Q: How does a binder grip a largely helical surface where small nonpolar side chains sit among charged and polar ones? That is the problem this site on the putative monooxygenase YcnE poses for a 73-residue minibinder.

The target: MIVLIAKSVVPQKNKEAFLQVAEKLVSETRKEAGCIFYDFVKDSNEENVYYFVEKYTDQEAVEAHKNSEHFVTYAPKMRALREDAQLIQCDVLTFE

The starting binder: SNEVRAELEALVKELAVAGPETEDKVLAKIFRKVKSSRELDLGVELIKKYIKDPTMRADTIIWLRNYYYSDDQ

A: The structures and binding effects described here, however plausible, are computed, not measured. Binder Phe31 and Arg32, in helix 2, and Trp63, Asn66 and Tyr67, in helix 4, cover the patch around target Val72 and Pro76. Binder Asp24 pairs with target Lys77.

Q: Is the first round's mutation, A28Y, tolerated without loss of affinity?

A: Yes, predicted affinity even improves, making this the current lead. In the binder's helix 2, Ala28 only grazes target Glu69, Val72 and Thr73. Tyrosine rests against the first two, probably filling spare room, though binder Asp24 loses a backbone hydrogen bond to Thr73.

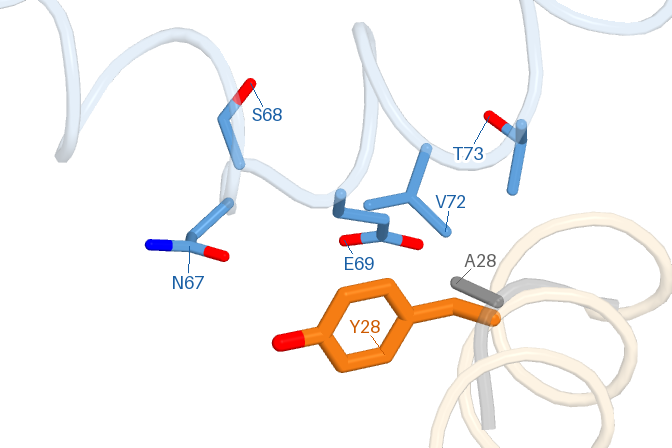
A28Y, with the old side chain gray, the new one orange, and target residues including Glu69 and Val72 blue. Dashes in these pictures mark polar contacts in a single prediction; the text counts only contacts that most of the models share.

Q: Which binds more tightly, W63Y or the current lead?

A: The lead, by a wide predicted margin. Tyrosine keeps tryptophan's contacts with target Pro76 and Lys77 and adds Ala80, while binder Tyr28 gains a hydrogen bond to the backbone of target Asn67. These contacts don't explain the loss; perhaps the broader indole covers the proline better.

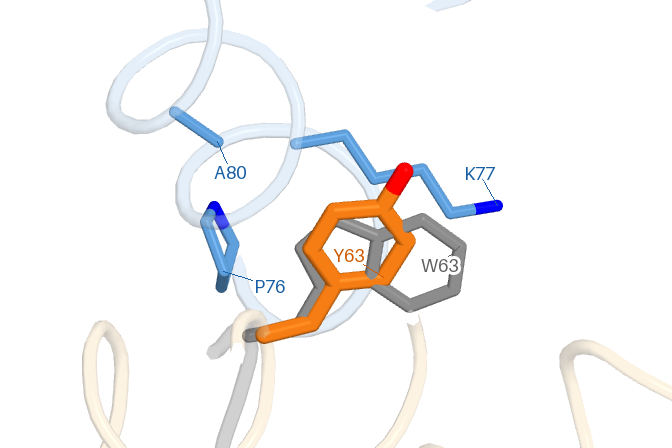
W63Y beside target Pro76, Lys77 and Ala80.

Q: Is Y28W/I62M a stronger binder or a weaker one?

A: Much weaker, as modelled, with no reliable placement on the target. It replaces both the tyrosine against target Glu69 and Val72 and a helix 4 isoleucine that skims target Ala80, so this round cannot apportion blame.

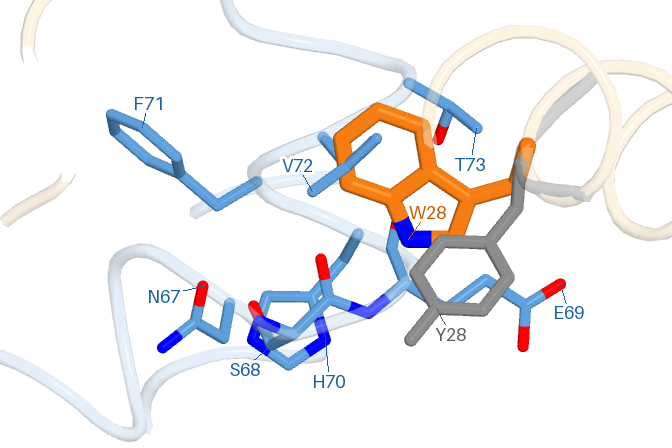
Y28W overlaid on the earlier pose, near target Glu69 and Val72.

Q: Does D24M leave binding better or worse?

A: Far worse in the prediction, and the pose is uncertain. Binder Asp24, in helix 2, touches target Thr73, hydrogen-bonds to Tyr74 and forms a salt bridge with Lys77. Neutral methionine presumably cannot replace those polar links.

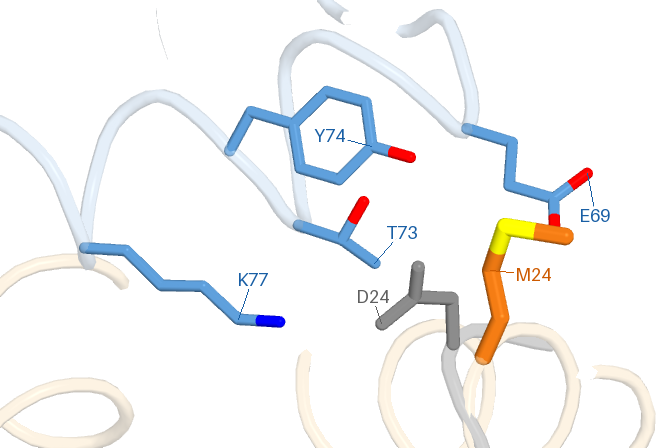
D24M overlaid on the earlier pose, near target Thr73, Tyr74 and Lys77.

Q: Would you keep Y28W alone or drop it?

A: Drop it; predicted binding suffers badly, and no convincing complex emerges even without I62M. Tryptophan may be too bulky for tyrosine's place against target Glu69 and Val72.

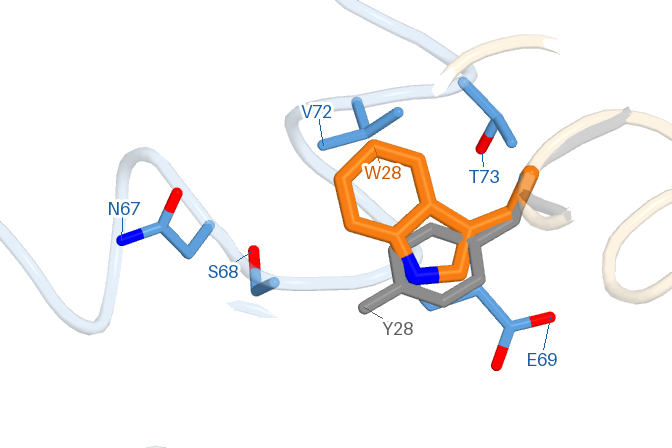
Y28W on the earlier pose, beside target Glu69, Val72 and Thr73.

Q: Is L27Q/Y67Q tolerated?

A: No, computed affinity falls sharply, leaving no dependable pose. Binder Leu27, in helix 2, brushes target Thr73 and Lys77, while binder Tyr67 covers target Val72 and Pro76. Two polar glutamines likely sacrifice nonpolar packing, but their effects aren't separated.

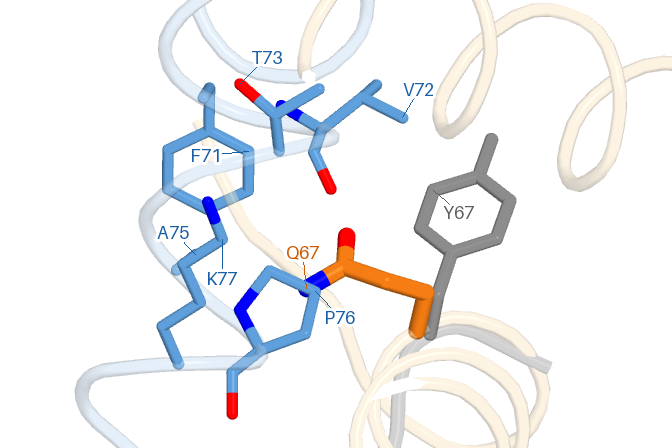
Y67Q overlaid on the earlier pose, near target Val72 and Pro76.

Q: Compare D24N/Y28L with the current lead: which binds more tightly?

A: The lead is predicted to, by far; the variant's placement is unresolved. Asparagine lacks the charge that pairs with target Lys77, and leucine lacks the ring that lies against target Glu69 and Val72. Either could matter.

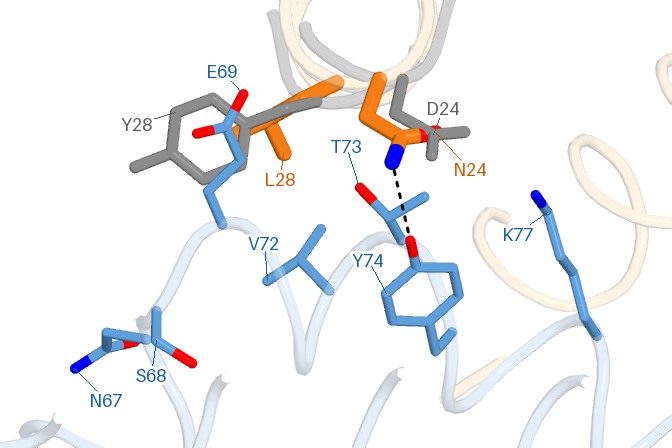
D24N/Y28L near target Glu69, Val72, Tyr74 and Lys77.

Q: Which describes L27Q/W63V, stronger or weaker?

A: Far weaker by prediction, with no trustworthy pose. Valine seems too short to replace tryptophan over target Pro76 and Lys77, though glutamine at the interface's edge may also contribute.

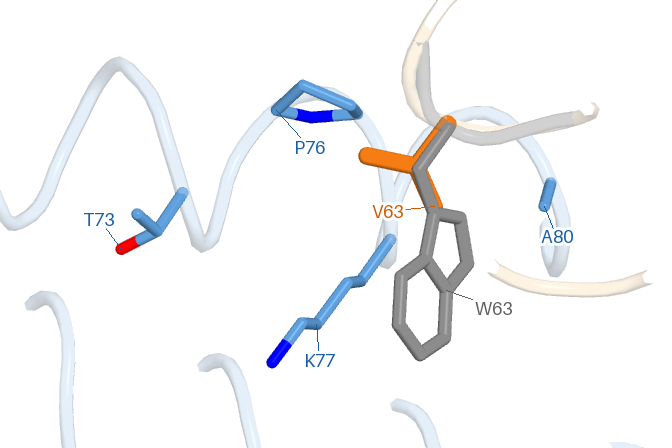
W63V overlaid on the earlier pose, near target Pro76 and Lys77.

Q: Tell me whether Y67F binds better or worse.

A: Much worse, as computed, and it cannot be placed reliably. Phenylalanine keeps the ring that meets target Val72 and Pro76, removing only the hydroxyl. That group has no evident target partner, so the contacts leave this unexplained.

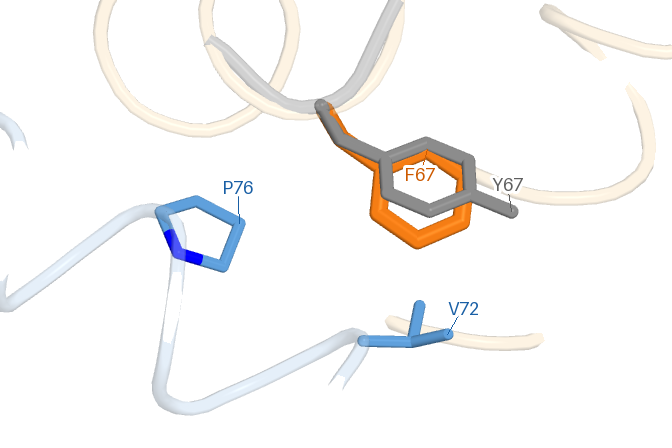
Y67F overlaid on the earlier pose, beside target Val72 and Pro76.

Q: Keep or drop L27A/Y28S?

A: Drop it; expected binding plunges and the pose is in doubt. Serine probably cannot span target Glu69 and Val72 as tyrosine does, and trimming binder Leu27 may remove further packing.

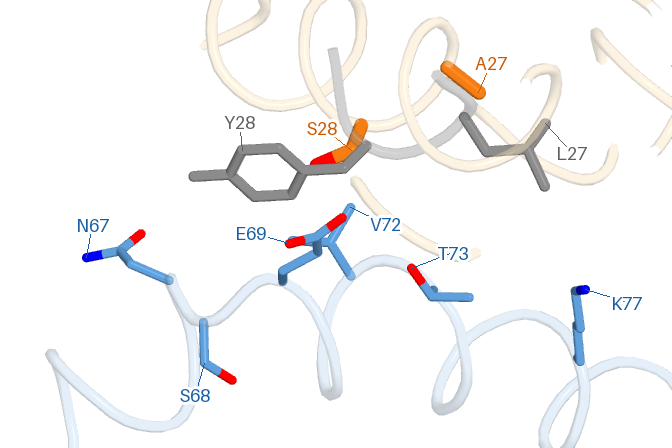
L27A/Y28S near target Glu69, Val72, Thr73 and Lys77.

Q: Does the binder tolerate N66V?

A: No, much of the predicted affinity goes, along with any clear pose. Asn66 lies against target Pro76 and Arg79 and hydrogen-bonds to the proline's backbone. Valine's side chain cannot make that bond, a likely cause.

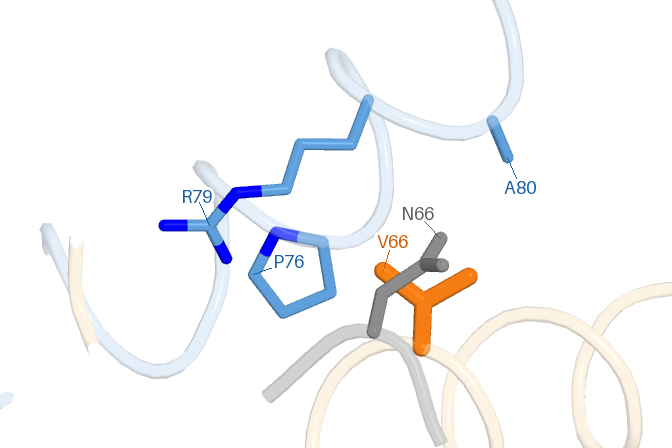
N66V beside target Pro76, Arg79 and Ala80.

Q: Which holds the target more tightly, R32Y or the current lead?

A: The prediction strongly favors the lead and cannot settle the variant's position. Binder Arg32 reaches along target Val72 to hydrogen-bond with the Asn67 backbone, a path a rigid ring may be unable to follow.

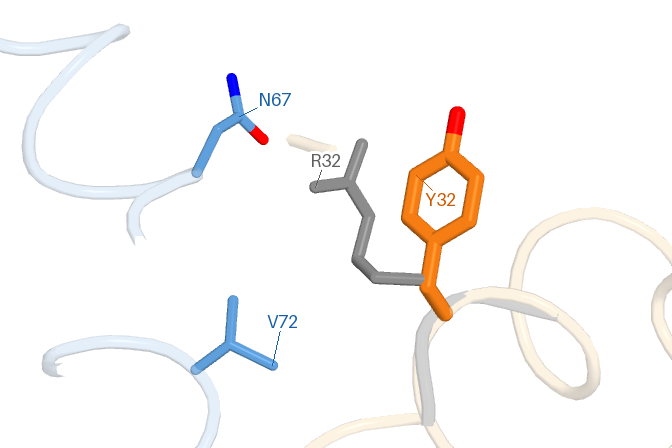
R32Y overlaid on the earlier pose, near target Asn67 and Val72.

Q: Is I62L/W63Y stronger or weaker?

A: Much weaker, as modelled. Both new side chains settle against target Ala80, and binder Tyr28 bonds to the backbone of target Asn67, but binder Arg32 leaves target Val72. Since W63Y alone fares badly, losing tryptophan plausibly suffices.

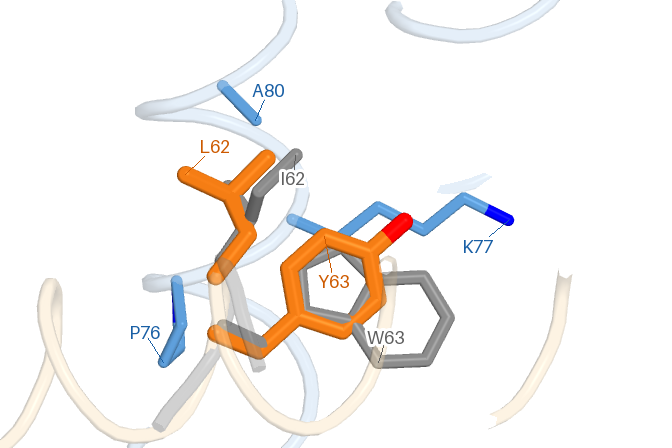
I62L/W63Y beside target Pro76, Lys77 and Ala80.

Q: Tell me whether K25H leaves the binder gripping the target better or worse than the current lead.

A: Better, by prediction, and it becomes the current lead. In the binder's helix 2, Lys25 has a salt bridge and a backbone hydrogen bond to target Glu69. Histidine hydrogen-bonds to that glutamate and nestles against it, which may be worth more than a flexible charge pair.

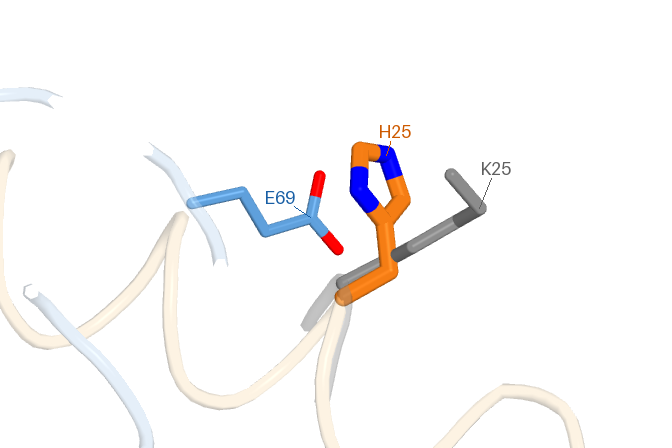
K25H beside target Glu69.

Q: Would you keep L64A/Q73N or drop it?

A: Keep it as the current lead; computed binding improves. Binder position 64, in helix 4, makes no lasting target contact before or after. The binder's terminal Asn73, unlike the glutamine, grazes target Lys66, Phe71 and Leu87. Binder Asp24 gains packing against target Tyr74, and binder Phe31 against target Thr73 and Pro76. That suggests subtle reseating, attributable to neither mutation alone.

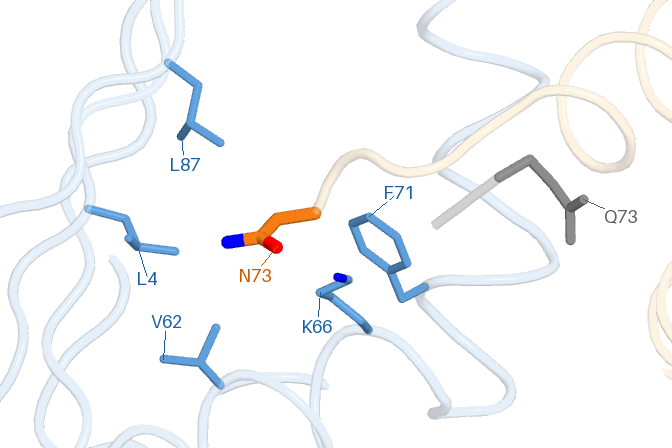
Q73N near target Lys66, Phe71 and Leu87, with the old binder overlaid on the new pose.

Q: Is R38E tolerated?

A: No, predicted affinity drops steeply, although neither side chain at this loop position steadily touches the target. Binder Asp24 regains its backbone bond to target Thr73 but loses packing against Tyr74, and binder Phe31 loses target Thr73. The charge reversal may act indirectly.

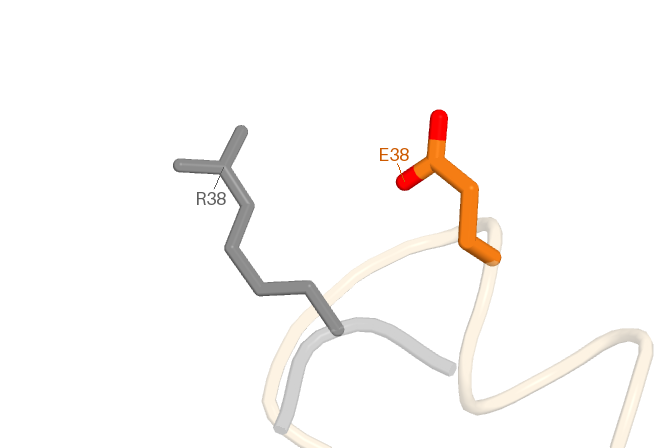
R38E, with the old binder overlaid on the new pose and no target residue close enough to draw.

Q: Which binds more tightly, A6K or the current lead?

A: Neither; predicted binding looks equivalent, so the lead stays. This helix 1 position makes no sustained target contact with either side chain.

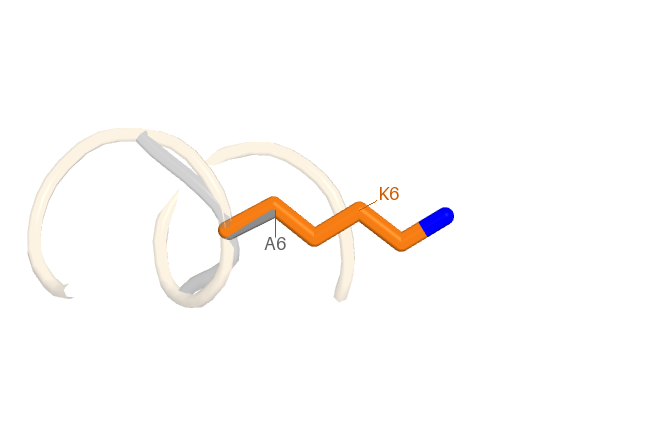
A6K, with no target residue close enough to draw.

Q: Which design is best overall?

A: K25H/A28Y/L64A/Q73N, which has a confidently modelled interface and is predicted to bind far better than the start.

Its sequence: SNEVRAELEALVKELAVAGPETEDHVLYKIFRKVKSSRELDLGVELIKKYIKDPTMRADTIIWARNYYYSDDN

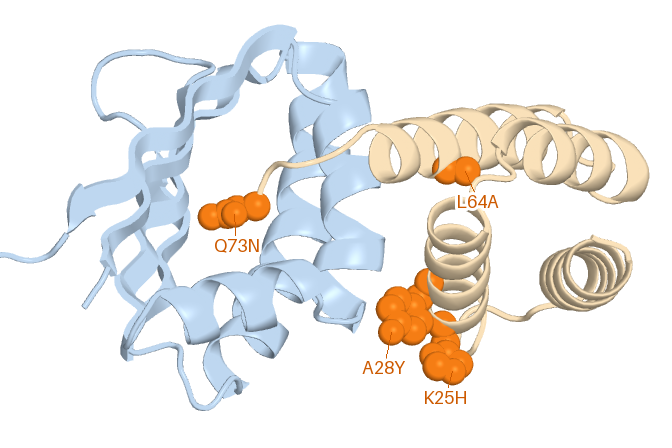
The final complex, with the target pale blue, the binder pale orange and side chains that differ from the start as orange spheres.

Q: What does this target want from a binder?

A: The predictions favor aromatic cover around target Val72 and Pro76, supplied by binder Tyr28, Phe31, Trp63 and Tyr67. Ring identity matters: tryptophan at 28, tyrosine at 63 and phenylalanine at 67 each fare much worse.

Around that patch, the predictions favor matched polar groups on the binder: acidic Asp24 for target Tyr74 and Lys77, His25 for target Glu69, the Asn66 amide for the target's Pro76 backbone, and long, flexible Arg32 beside target Val72.

They disfavor methionine at binder position 24, valine at 66, tyrosine at 32 and charge reversal at 38. Extra contacts alone do not guarantee better predicted binding, and residues outside the interface can still matter.